Designing a minibinder against Pseudidiomarina thermostable hemolysin

The target was a thermostable hemolysin from Pseudidiomarina, possibly a single domain of it: MLYQLVTKQHQQRQTVEKFICDRYWTSFHACLLTLPEHLLAVYQDDELIAACGLQFADERQLFSEYYLSRPLEQHHLNGMRFPERRNVVEIGSMAARNGDDLHPLFAAVVEIASQLNKTLVVFTATRYLQRTLARSGVTLMPLADAQESALPLDLQGIWGDYYRHHPKVVCGWLAQGFGRFTATTEAVAC

The starting minibinder was: SRMFRVTKRLIKKLRKKGFDSEFLDEMEKKLDENPDGAGKIWGSIFYNLYEEYYDLIYEIVRKVQ

Structure prediction before any mutation:
Amino acid sequence: MLYQLVTKQHQQRQTVEKFICDRYWTSFHACLLTLPEHLLAVYQDDELIAACGLQFADERQLFSEYYLSRPLEQHHLNGMRFPERRNVVEIGSMAARNGDDLHPLFAAVVEIASQLNKTLVVFTATRYLQRTLARSGVTLMPLADAQESALPLDLQGIWGDYYRHHPKVVCGWLAQGFGRFTATTEAVAC
Amino acid sequence: SRMFRVTKRLIKKLRKKGFDSEFLDEMEKKLDENPDGAGKIWGSIFYNLYEEYYDLIYEIVRKVQ
């Protein structure tokens, strides 16, 4: 397994964007326009098998924060203090060739996020992804239901059936919550 | 807004490629009448035209950004 950070100038950028957009179209009829500057791409035998976007919380407001009633860092996590924004990364637009490839995707996320001194991941997850991660032993802490009405008006309507999948904003500690992954048999975009 | 501008460009390129002009005229009219609703027009174009021609329309989308 190899992984690679793919910026907008990277030779593989268009290929990785298409991989993500294809799975969001197939899964939700969602018509994504833009993806973040940093994409994480996972390869097996030179084949792209999974990808996601990464957004650092100290660089800008996170997409998931549209769904929150207050700033991310003002939340409490099972009685623990929320970490500084510089220690937080958002995972977005997750796509895999099939469900078995979610494990190497999250393994790559954990490794690169740890190298960048992140301690917490935040993302919006469909009910399917929440259940898949729970079965893999991942501990997720919900922050809010993700409702399309919370988005800026001009971004409403591009998500197809996504919100029928009961997404929630969730977070998890990298060291404790994401230490265990098991393969699944279903292809997903989240 | 950016969503408004990219949706206008998408409609223009789809017309040039010969997609259903009556549908595209309706979409552009709705877009001009309510620019803040651009996301819904964008979604409608993909839902009504894109299903059969996904790869072609996707490549057009990359060029209008």

All structures, and all verdicts on whether a mutation helped, hurt or preserved binding, were computed rather than measured.

The first variant was R2H/Y47T/D55Y/Y58R. In the binder's first helix, Arg2 grazed the target's Thr34. In its third helix, Tyr47 brushed target Trp25, Asp55 formed a salt bridge with Lys18 but sat near the like-charged Asp22, and Tyr58 lay against Lys18 and Cys21, hydrogen bonding to the Lys18 backbone. Predicted binding was far stronger, and this became the baseline. His2 rested on target Leu33, Thr47 made no lasting contact, and Tyr55 lightly touched Lys18 and Asp22. Arg58 kept the Cys21 contact and hydrogen bonded to the target's Leu32 backbone. Relief of charge repulsion and the new backbone bond may both have helped, but neither was isolated.

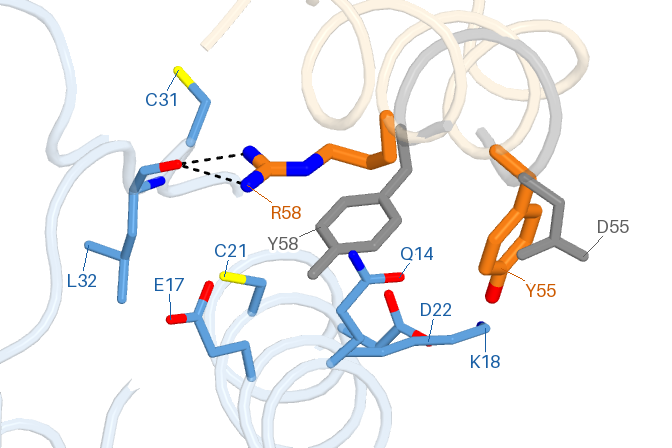
Y58R and D55Y near target Lys18, Cys21, Asp22 and Leu32, with old side chains in gray, new ones in orange and target residues in blue. These views use one predicted model apiece and draw its polar contacts as dashes; the text counts only contacts that most of the models share.

H2F/R58Y replaced the histidine on target Leu33 and the arginine spanning Cys21 and Leu32. It came out far behind in the prediction, with no reliable placement on the target. Losing the arginine's backbone bond may have mattered, although the starting design had docked with Tyr58, so Phe2 could share responsibility.

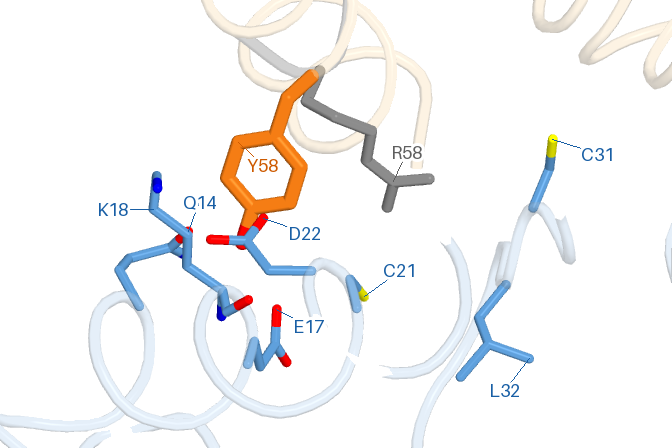
R58Y beside target Lys18, Cys21 and Leu32.

In I41V/W42L/T47R/N48K, all in the third helix, only Trp42 had a steady contact to change. It hydrogen bonded to the target's Cys31 backbone and nestled against Cys31, Leu33 and Ile158. The variant was a much poorer predicted binder, and its position was uncertain. Leucine has neither the indole's broad surface nor its hydrogen bond donor, making W42L the likeliest cause.

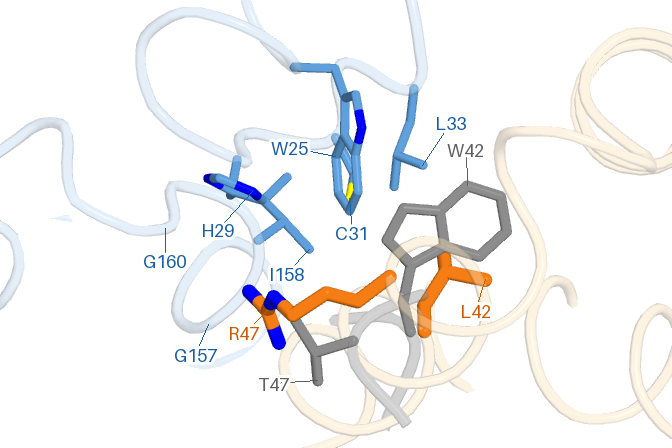
W42L and T47R with target Trp25, Cys31, Leu33 and Ile158.

M3A/D36E altered Met3, which lay on target Leu33 and Ile158, and the loop residue Asp36, whose backbone bonded to that of target Asp154. The pair was predicted to diminish binding sharply. Glu36 kept that bond and touched target Leu153, but Ala3 contacted Asp154 instead, and the binder's His2 and Val6 came off Leu33. Alanine was probably too small to hold the first helix on this hydrophobic patch.

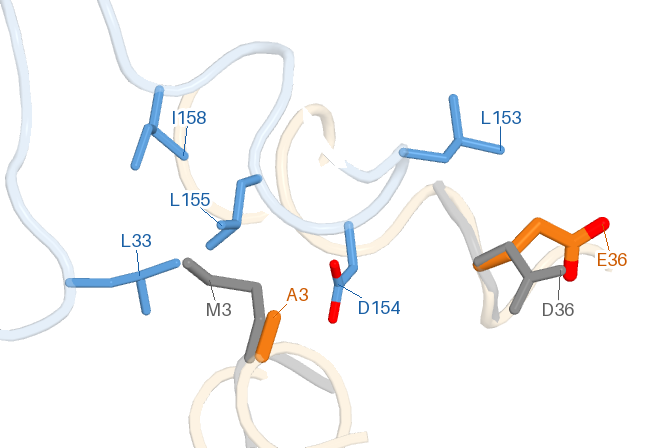
M3A and D36E near target Leu33, Leu153, Asp154 and Ile158.

Next came A38T/G39M/R62Q/Q65L. At the start of the third helix, Ala38 skimmed target Asp154 and Gly39 bonded to it backbone to backbone. Near the binder's C-terminus, Arg62 leaned on target Gln14 and Gln65 on Leu33. Predicted binding was far weaker, and no dependable complex emerged. Methionine may have crowded the close approach at position 39, though the other mutations could have contributed.

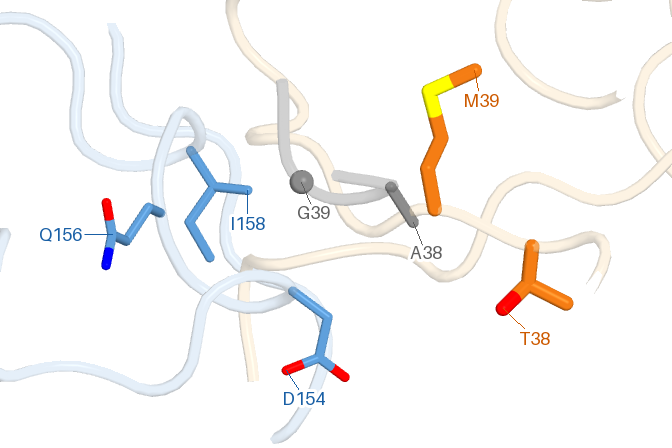
G39M and A38T by target Asp154, Gln156 and Ile158, with the variant laid onto the earlier design's pose.

K40A/Y55F changed Lys40, whose backbone bonded to that of target Gln156, and Tyr55, which grazed Lys18 and Asp22. It fell well behind in the prediction. Ala40 lost the backbone bond, Phe55 settled against target Lys18, and Arg58 gained a bond to the Leu33 backbone. The binder's first helix also lost contacts with target Leu33 and Ile158. The binder seems to have shifted, but the contacts do not reveal which mutation moved it.

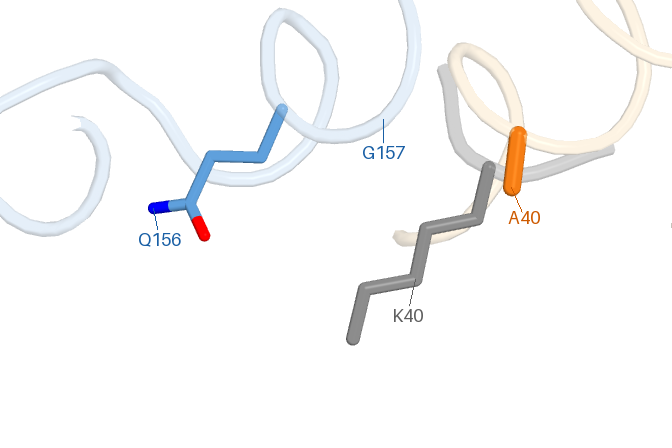
K40A beside target Gln156 and Gly157.

K40S/R62L again replaced the lysine bonded to target Gln156, along with the arginine resting on Gln14. Predicted binding was about the same, and the baseline stayed. Ser40 preserved the backbone bond, Leu62 still touched Gln14, and the binder's Tyr54 picked up contact with target Asp22. Neither positive charge appeared essential.

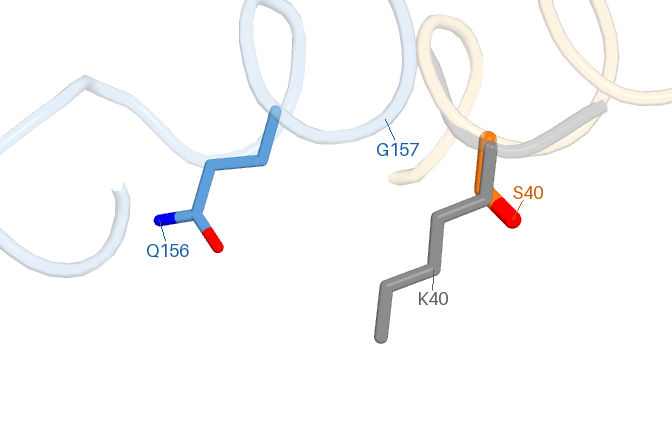
K40S beside target Gln156 and Gly157.

D36L/F46W/Y55Q/R58E ranged across the interface. Asp36 made the backbone bond to target Asp154, Phe46 sat against Trp25 and Cys31, Tyr55 brushed Lys18 and Asp22, and Arg58 reached Cys21 and Leu32. The set was predicted to weaken binding greatly and gave no trustworthy pose. Glutamate cannot donate arginine's hydrogen bond, and tryptophan might overfill position 46, but the effects could not be separated.

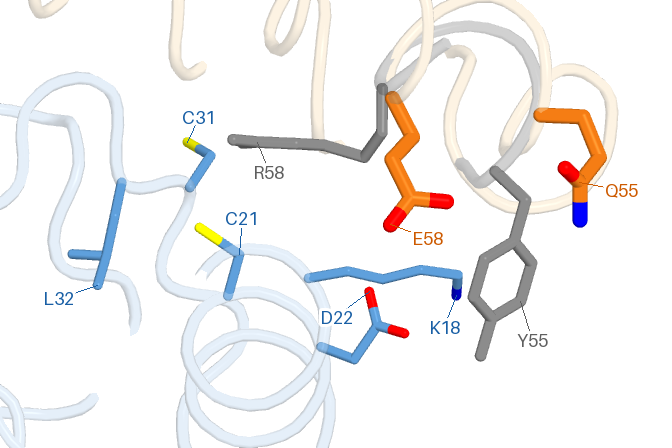
R58E and Y55Q near target Lys18, Cys21, Asp22 and Leu32, with the variant laid onto the earlier design's pose.

D36E/Y50G changed the aspartate bonded to target Asp154 and a third-helix tyrosine that had no steady target contact. It was predicted to boost binding, and both mutations entered the baseline. Glu36 retained the backbone bond, Gly50 just reached target Trp25, and the binder's Tyr54 gained packing against Asp22. Removing a bulky ring may have let the helix settle, though these small changes hardly explain the gain. The tolerance of Glu36 here pointed to M3A as the problem in M3A/D36E.

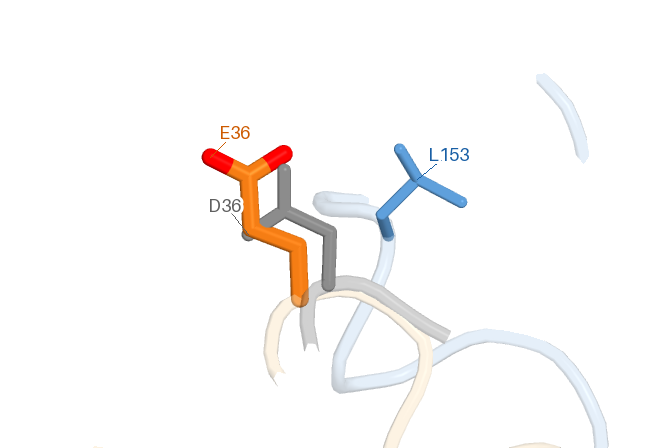
D36E beside target Leu153.

E36R/R58Q swapped the loop glutamate bonded to target Asp154 and the arginine contacting Cys21 and Leu32. This was a poorer predicted binder than the new baseline. Arg36 held the backbone bond, whereas Gln58 made no lasting contact. The binder's His2 also left target Leu33, and Arg62 lost its packing on Gln14. Glutamine was probably too short to do the job of Arg58.

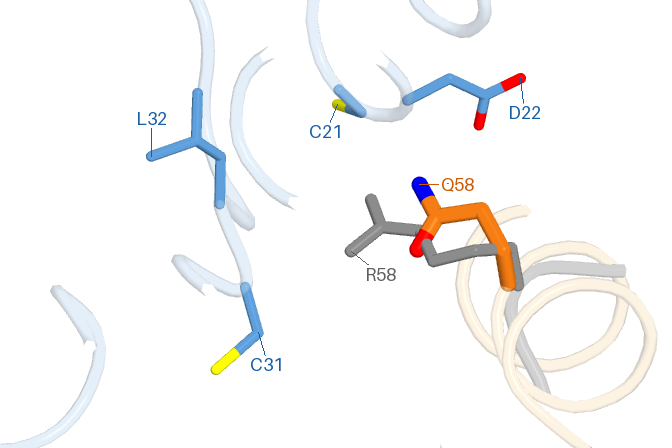
R58Q near target Cys21, Asp22, Cys31 and Leu32.

Y54H/Y55E replaced neighboring tyrosines. In the baseline, Tyr54 hydrogen bonded to target Asp22 and the Cys21 backbone while lying against Asp22 and Trp25, and Tyr55 now rested on Asp22. Predicted binding was much weaker. His54 touched target Trp25 and His29 without those hydrogen bonds, and Glu55 made no steady contact. The binder's Trp42 lost its Cys31 bond and Leu33 contact, and Phe46 left Cys31 for His29. Loss of the tyrosine hydroxyl at 54, together with an acid near Asp22, plausibly displaced the helix.

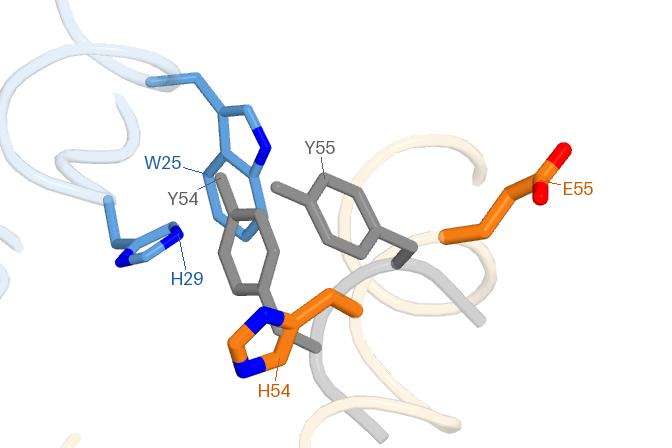
Y54H and Y55E with target Trp25 and His29, the old binder laid onto the new pose.

G39Q/Y55E altered the glycine bonded to target Asp154 and the tyrosine on Asp22. It came out far behind in the prediction and could not be placed with confidence. Either mutation could be responsible, since glutamine, like methionine, may be too large at 39, and Glu55 risks repulsion from Asp22.

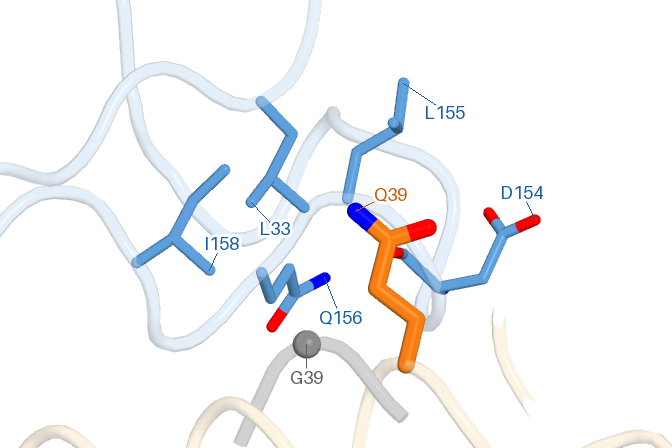
G39Q near target Asp154, Leu155, Gln156 and Ile158.

E36K/K40M changed the residues whose backbones bonded to target Asp154 and Gln156. Predicted binding was essentially unchanged, and neither mutation was kept. Both bonds survived, even with the charge reversed at 36, suggesting that these positions work mainly through the main chain. That also made R58Q the likelier cause of the loss with E36R/R58Q.

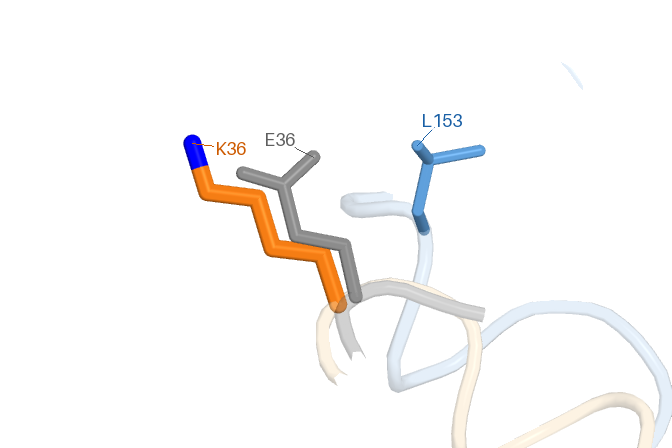
E36K beside target Leu153.

In G43H/Y54W/R62N/Q65L, Gly43 had skimmed target Cys31 and Gly157, and Tyr54 had engaged Cys21, Asp22 and Trp25. Arg62 had touched and hydrogen bonded to target Gln14, and Gln65 had done likewise with Leu33, through that residue's backbone. The variant was predicted to diminish binding severely. His43 bonded to the target's His29 backbone and pressed on Cys31 and Ile158, while Trp54 moved to Glu17, Lys18 and Cys21. Asn62 and Leu65 made no hydrogen bonds to the target, and the backbone bonds from binder positions 36 and 40 disappeared. The added bulk probably pushed the binder out of register.

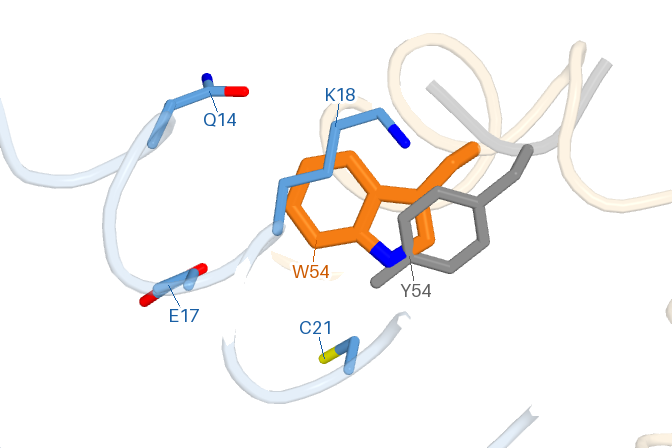
Y54W with target Gln14, Glu17, Lys18 and Cys21, the old binder laid onto the new pose.

F46Y/Y54P changed the phenylalanine on target Trp25 and Cys31 and the tyrosine bonded to Cys21 and Asp22. It was a far poorer predicted binder. Tyr46 kept the phenylalanine's contacts, but Pro54 had no steady partner, and the binder's His2, Met3 and Trp42 all lost some packing. Proline was the likelier cause, since it removes both ring and hydroxyl and tends to distort a helix.

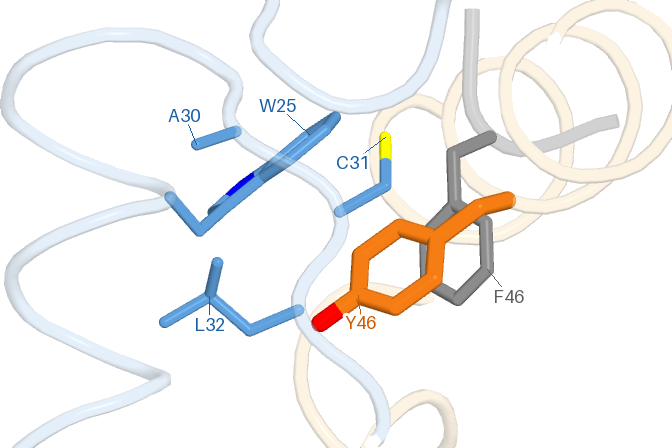
F46Y near target Trp25, Ala30, Cys31 and Leu32.

M3V/G39S replaced the methionine on target Leu33 and Ile158 and the glycine bonded to Asp154. It came out level in the prediction, so the baseline stood. Val3 kept only the Leu33 contact. Ser39 touched target Asp154 and hydrogen bonded to the Leu153 and Gln156 backbones, perhaps offsetting the backbone bonds lost at binder positions 36, 39 and 40. A small polar side chain apparently fitted where longer ones had not.

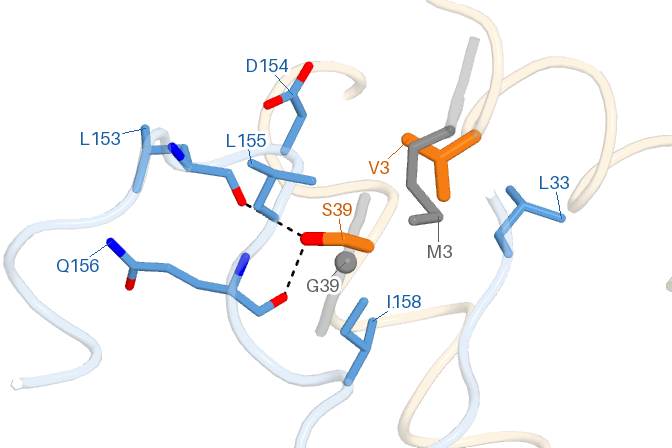
G39S and M3V near target Leu33, Leu153, Asp154, Gln156 and Ile158.

The best design carried R2H/D36E/Y47T/Y50G/D55Y/Y58R. It was a far better predicted binder than the starting design, with a confidently modelled interface.

Its sequence was: SHMFRVTKRLIKKLRKKGFDSEFLDEMEKKLDENPEGAGKIWGSIFTNLGEEYYYLIREIVRKVQ

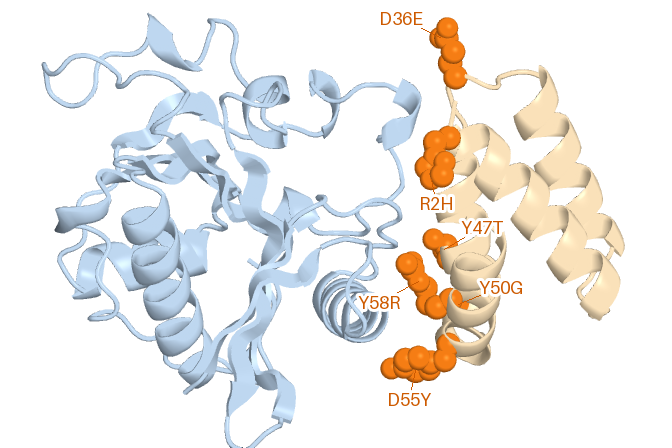
The final complex, with the target in pale blue, the binder in pale orange and side chains that differ from the start as orange spheres.

The predictions favor a binder that covers the target's Cys31, Leu33 and Ile158 with Trp42, supported by His2, Val6 and a hydrophobic residue larger than alanine at position 3. They favor Phe46 against target Trp25, Tyr54 hydrogen bonding to Cys21 and Asp22, and the long Arg58 reaching the Leu32 backbone. Every variant that replaced Trp42, Tyr54 or Arg58 lost ground, though always alongside other mutations. Gln65 adds a bond to the target's Leu33 backbone, while position 62 accepted leucine as well as arginine.

Along the target's Asp154 to Gln156, the predictions favor close backbone contact, with glycine or serine at binder position 39 and considerable side-chain freedom at 36 and 40. They favor tyrosine over an acidic residue at 55, next to target Asp22, and argue against bulk at 39 or 43 and proline at 54.